# Design review: a minibinder against an ApaG domain

The starting design is a 63-residue minibinder that pairs its first strand with a strand of the target, an ApaG domain from Akkermansiaceae, and lays a helix across the adjoining sheet. All structures and binding effects here are computed estimates that only experiments could confirm.

Target: MSTKSHSLPVYAPLEMRLVMSGVQAIRRPRPIYRTLFRISICNNGAHPVRLLGRKWTLRERNGNTRIIEASKVFNDYPTLAPGAVFSCSGCHEFDSPPVSMELRLFGNDELGTPFISSPLHFPRSCFQS

Starting design: VRAEERTRVIRADGSFEETIKEAPSDLPPEEQAKVNRMFNEYFGPDDAPATKRIRYYTKTLGQ

Modelled complex:
Amino acid sequence: MSTKSHSLPVYAPLEMRLVMSGVQAIRRPRPIYRTLFRISICNNGAHPVRLLGRKWTLRERNGNTRIIEASKVFNDYPTLAPGAVFSCSGCHEFDSPPVSMELRLFGNDELGTPFISSPLHFPRSCFQS
Amino acid sequence: VRAEERTRVIRADGSFEETIKEAPSDLPPEEQAKVNRMFNEYFGPDDAPATKRIRYYTKTLGQ
Repeated sequence: MSTKSHSLPVYAPLEMRLVMSGVQAIRRPRPIYRTLFRISICNNGAHPVRLLGRKWTLRERNGNTRIIEASKVFNDYPTLAPGAVFSCSGCHEFDSPPVSMELRLFGNDELGTPFISSPLHFPRSCFQS
Repeated sequence: VRAEERTRVIRADGSFEETIKEAPSDLPPEEQAKVNRMFNEYFGPDDAPATKRIRYYTKTLGQ
């Protein structure tokens, strides 16, 4: 149990949308599967927030789960005023076909209080060839 | 202090490995270290069996 005590509050007004995605298999001596994506992040709240980091939870067909935690949000630390939008692109490579991808963002409100976003779950159709 | 990207691979048998990569930071060093500690303190492995953690250091980001 990793959340039995002081878990971070969810900042629900932070909306993430998957703008585009695609999966390609790259044949080398062993196939590699690459998921490409673009994500739009909007602050629908009434107060500015600063994005500080991201957590990816990635699952693939071979049964592996990969958790990536990074202290930047796609190479930046954006401050999002109410209504502001931040857009970012990226990719993840897998040794077997990907089956799920989930993103959460981490940040601070204007008082410095840390929060976590609601998850962005990539739709299952993103992983179908 | 640099920005960190931590990758944990949790295998089907519940064992896991952790790799740490570093990237340039636009934050003051003290603030970057605080962000790095937050992720370790609050967001450890979600479903990993207790106690198995293996750290790897990567000296290059590519090959």

Binder residues E4, R6, R8 and I10 form backbone hydrogen bonds with target S71, E69, I67 and T65. On the binder's helix, V35, M38, F39 and F43 cover a patch including target L52, F106, P114 and I116. Below, residues are the binder's unless marked as the target's. Each step mutates the baseline, meaning the best design so far.

## The helix face and the paired strand

Step 1 combines E4→K, F39→Y and F43→Y. E4 pairs with target S71, while both phenylalanines touch target F106. The set is predicted to be tolerated, and the baseline stays. K4 keeps the backbone bond, Y39 hydrogen-bonds to the backbone of target R54 and A70 but leaves F106, and Y43 leaves target I116. New polar bonds may offset lost packing.

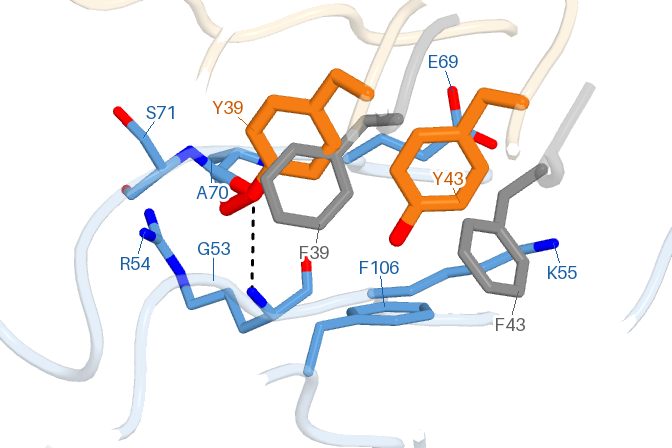
F39→Y and F43→Y near target R54, A70 and F106, with old side chains gray, new ones orange and target residues blue. The close-ups each come from a single predicted structure, whose polar contacts are dashed; some don't hold up in repeat predictions, and the text doesn't count them.

Step 2 makes R6→E, V9→F and I10→V. R6 and I10 pair with target E69 and T65, and V9 grazes target N64, T65 and R66. A large predicted loss follows, with no reliable binding position. Repulsion between E6 and target E69 is one possible cause.

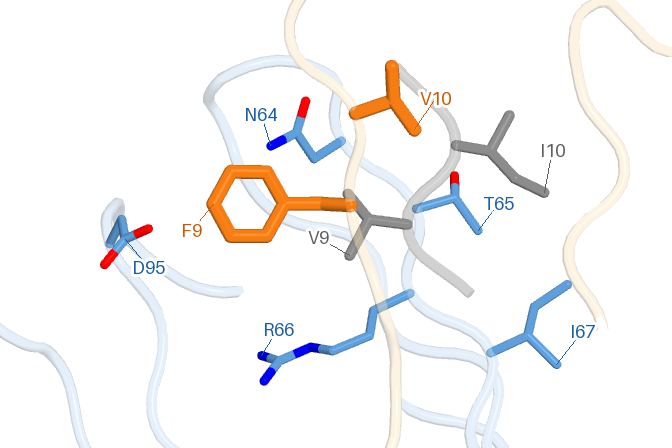
V9→F and I10→V, overlaid on the baseline pose beside target N64, T65 and R66.

Step 3 tries R6→I with I10→V, again opposite target E69 and T65. Predicted affinity decreases, and the binder's placement is uncertain. Both replacements usually suit strands and neither adds an acid, so an original side chain may matter beyond backbone pairing.

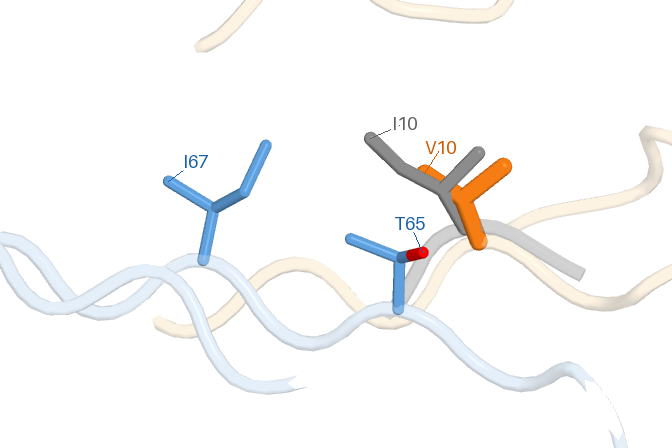
I10→V beside target T65 and I67.

Step 4 introduces S25→N, F39→A and Y42→Q. S25 and Y42 brush target K72 and H6 respectively, while F39 rests against target G53, A70, S71 and F106. The combination is predicted to be damaging. No dependable complex emerges, plausibly because alanine leaves a hollow under the helix.

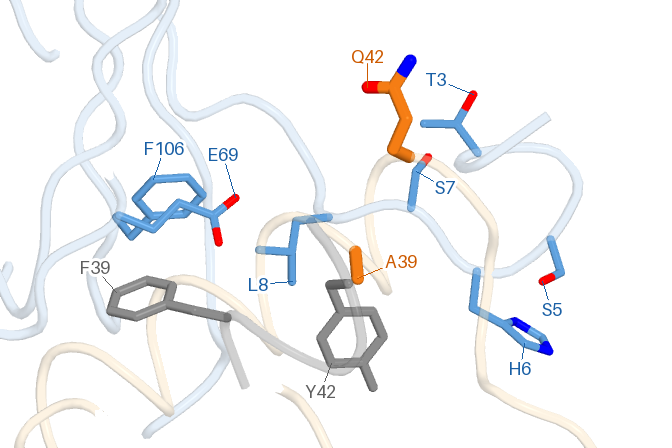
F39→A and Y42→Q, overlaid on the baseline pose near target H6, L8 and F106.

## The rim around target R50, K72 and Y77

Step 5 pairs A3→Q with E31→Y. A3 touches target K72, and E31 forms a salt bridge with target R50. Predicted affinity is essentially unchanged, so neither is kept. Y31 lies against target R50, Q3 skims target S71, and the binder shifts, losing hydrogen bonds to target K72 and Y77. Tyrosine packing against arginine may partly compensate.

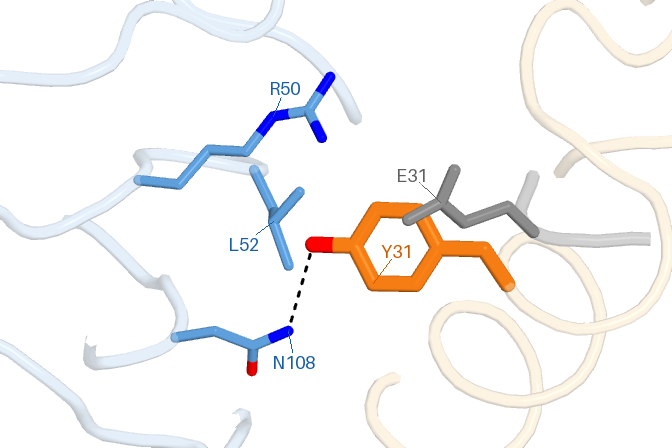
E31→Y near target R50, L52 and N108.

Step 6 applies R6→E, Q32→Y and N36→D. R6 pairs with target E69, Q32 hydrogen-bonds to target Y77, and N36 scarcely reaches target S71. Predicted affinity decreases sharply, leaving no trustworthy pose. As in step 2, an acid opposite target E69 is suspect, though never tested alone.

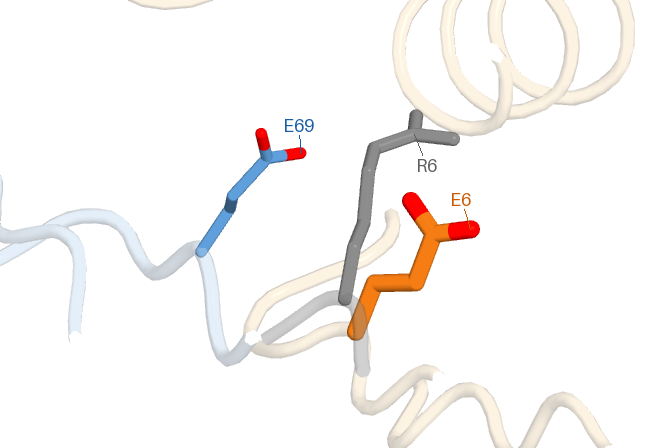
R6→E opposite target E69.

## Around target R66 and L8

Step 7 makes V9→E and Y42→F. Both old residues make only glancing contact, V9 around target R66 and Y42 with target H6. The result is a large predicted gain, and both mutations enter the baseline. E9 forms a salt bridge with target R66, and F42 settles against target H6 and L8. Elsewhere, target R54 gains a salt bridge from E5 and hydrogen bonds from the backbone of G62 and Q63. Charge pairing and a more hydrophobic ring probably help, but their shares cannot be separated.

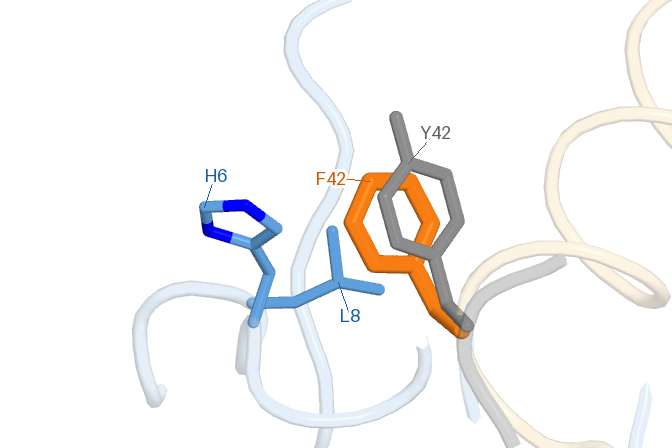
Y42→F beside target H6 and L8.

Step 8 combines E5→H, M38→I and E41→P. E5 bridges to target R54, M38 covers target L52, F106 and P114, and E41 has no consistent partner. This brings a predicted loss. H5 lacks the salt bridge, G62 also releases target R54, and I38 touches target L8 and F106 but neither L52 nor P114. Proline may additionally distort the helix.

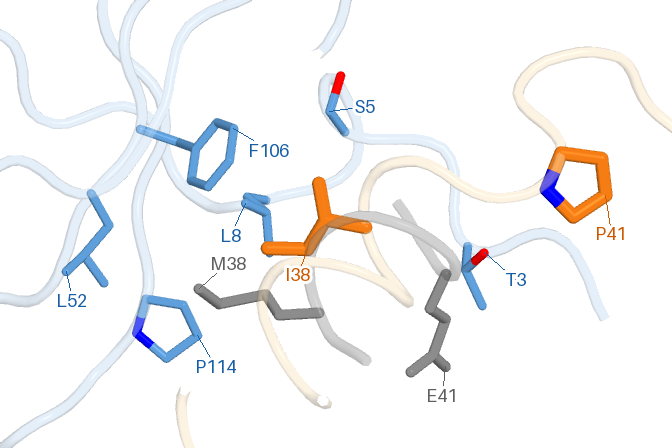
M38→I and E41→P with target L8, L52, F106 and P114.

## Strand pairing and the binder's tail

Step 9 makes E4→D and I10→L at the ends of the paired strand, opposite target S71 and T65. These are predicted to be severely damaging, and the binder cannot be placed reliably. Aspartate and leucine favor strands less than the residues they replace, which might loosen both ends.

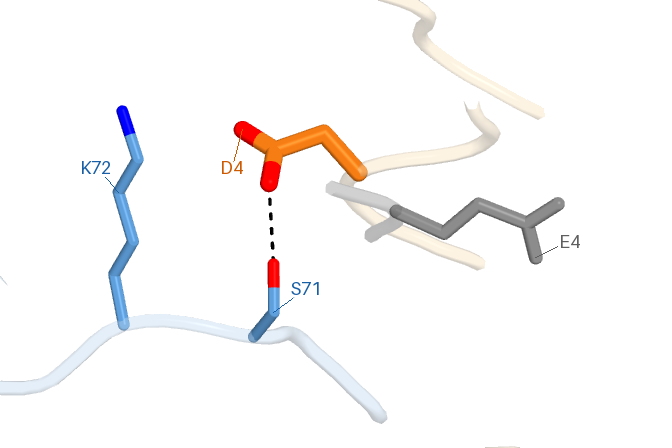
E4→D near target S71 and K72.

Step 10 brings R8→F, P45→D and L61→P. R8 pairs with target I67 and forms a salt bridge with target E69; P45 grazes target K4, and L61 target S71 and N75. The predicted loss is large, with no credible docking geometry. Removing the positive charge or constraining the tail with proline could each contribute.

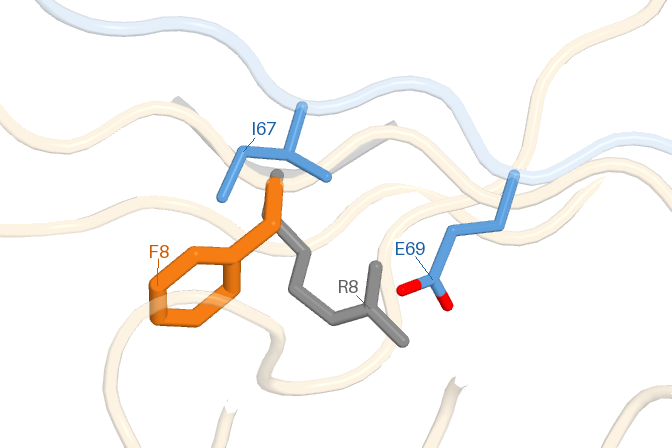
R8→F near target I67 and E69.

Step 11 tests Q32→M, V35→A and Q63→H. Q32 bonds to target Y77 and V35 touches target L52. Q63 rests on target G90, its backbone bonding to target R54 and W56. Predicted affinity decreases steeply, and the pose is unresolved. Methionine cannot match glutamine's hydrogen bonding and alanine covers less surface, so several anchors may weaken together.

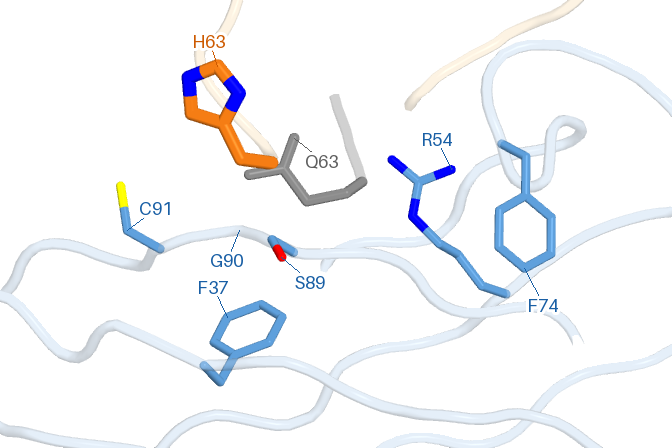
Q63→H near target R54, F74 and G90.

## Around target R54 and A70

Step 12 introduces E5→Q, F39→M and D46→P. E5 bridges to target R54, F39 contacts target E69, A70 and F106, and D46 bonds to target S2. The set is predicted to be advantageous, and all three join the baseline. Q5 holds target R54 through a hydrogen bond, M39 fits against target A70, S71 and F106, and P46 has no lasting contact. F42 now reaches target I116, suggesting that flexible methionine may let the helix seat better.

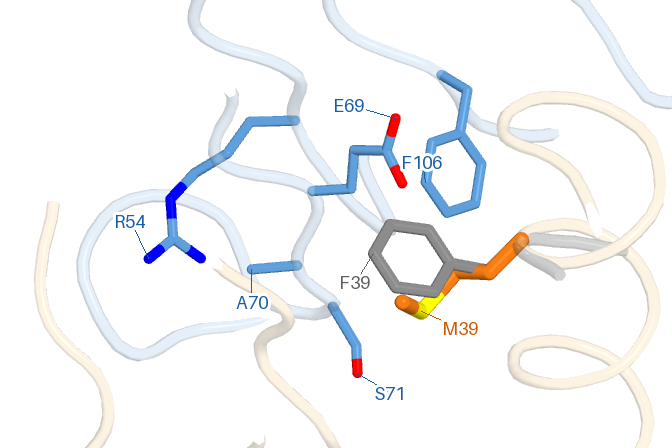
F39→M among target E69, A70, S71 and F106.

Step 13 makes Q5→I, T7→E and I10→V. Q5 bonds to target R54, T7 touches target R66 and I68, and I10 pairs with target T65. A large predicted loss results. V10 keeps its pairing, but E7 takes over the salt bridge to target R66 from E9, and neither I5 nor G62 bonds to target R54. The added acid seems merely to compete for one arginine while the hold on another weakens.

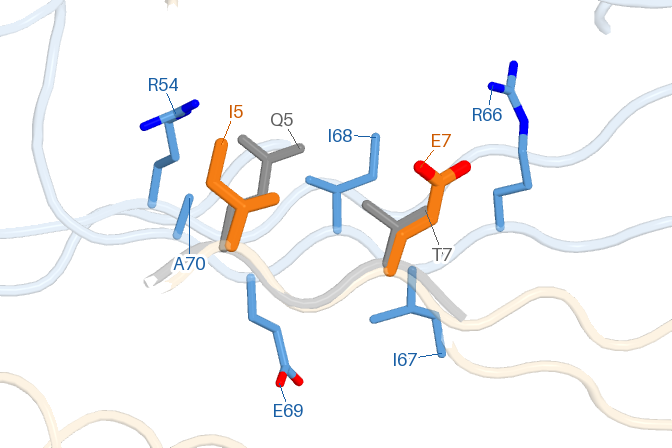
Q5→I and T7→E near target R54, R66, I68 and A70.

Step 14 combines E4→Y, G62→E and Q63→N. E4 pairs with target S71, both tail residues bond to target R54, and Q63 also contacts target W56, F74 and G90. The mutations are predicted to be strongly damaging. Yet the backbone bonds persist and only the contact with target G90 disappears, so the contacts leave the size of this loss unexplained.

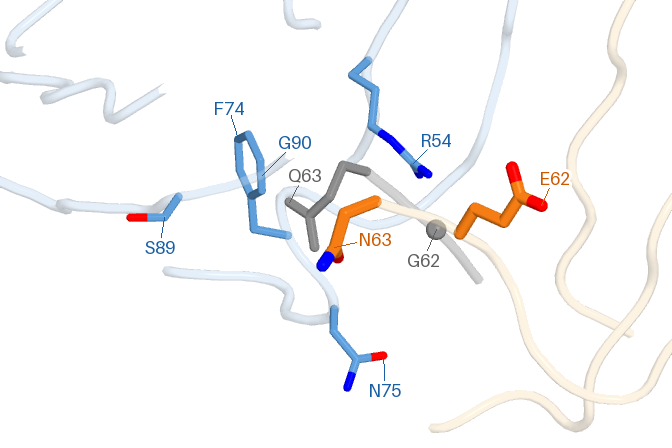
G62→E and Q63→N near target R54, F74 and G90.

## The hydrophobic patch around target F106

Step 15 applies R8→E, F42→G and Q63→R. R8 pairs with target I67, F42 covers target L8, F106 and I116, and Q63 contacts target R54, W56, F74 and G90. Predicted affinity decreases greatly. E8 stays paired, but G42 only skims target L8, R63 disengages, and E9 loses its salt bridge. Stripping contacts from both helix and tail is a likely cause.

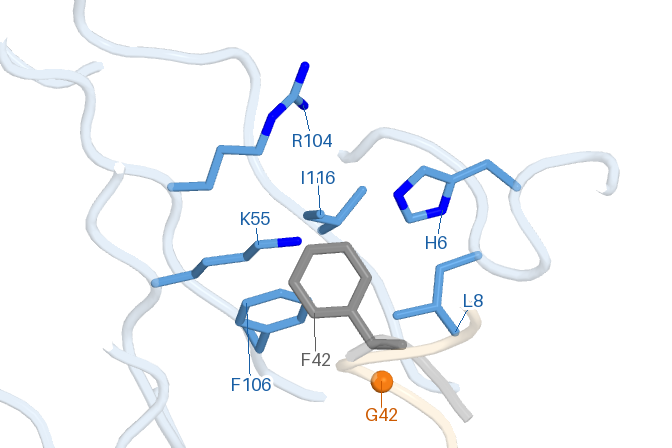
F42→G near target L8, F106 and I116.

Step 16 tries R8→Y, M39→F and F43→M. R8 pairs with target I67, M39 touches target A70, S71 and F106, and F43 touches target R54, K55, E69 and F106. The outcome is a predicted loss. Y8 adds packing against target I67 and F39 against target G53, but M43 retains only target K55 and E69. V35 also leaves target F106 and M38 leaves target L52, suggesting a less snug helix.

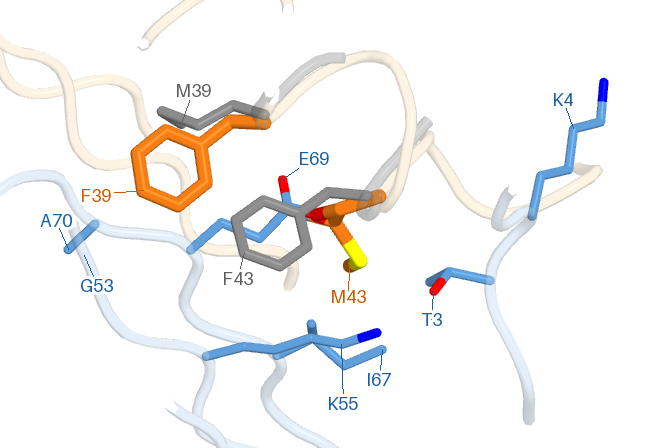
M39→F and F43→M near target G53, K55, E69 and A70.

## The whole interface

The best design is the baseline from step 12, carrying E5→Q, V9→E, F39→M, Y42→F and D46→P. It shows a large predicted gain over the start and a confidently modelled interface.

Final design: VRAEQRTREIRADGSFEETIKEAPSDLPPEEQAKVNRMMNEFFGPPDAPATKRIRYYTKTLGQ

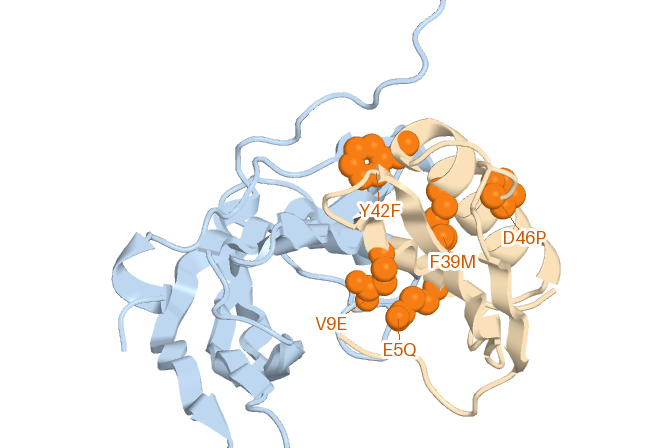
The final complex, with the target pale blue, the binder pale orange and side chains that differ from the start as orange spheres.

The predictions favor a binder strand whose positions 4, 6, 8 and 10 pair with target T65 through S71, with an acid at 9 for target R66 and a hydrogen-bond acceptor at 5 for target R54. On the helix, they favor hydrophobic V35, M38, M39, F42 and F43 around target F106. In the tail, they favor G62 and Q63, whose backbone also engages target R54.

They argue against replacing R6, R8, I10 or Q63, adding a competing acid at 7, putting proline in the helix, or cutting its contact residues down to alanine or glycine. Because every step changes several residues, these preferences are inferences from combinations.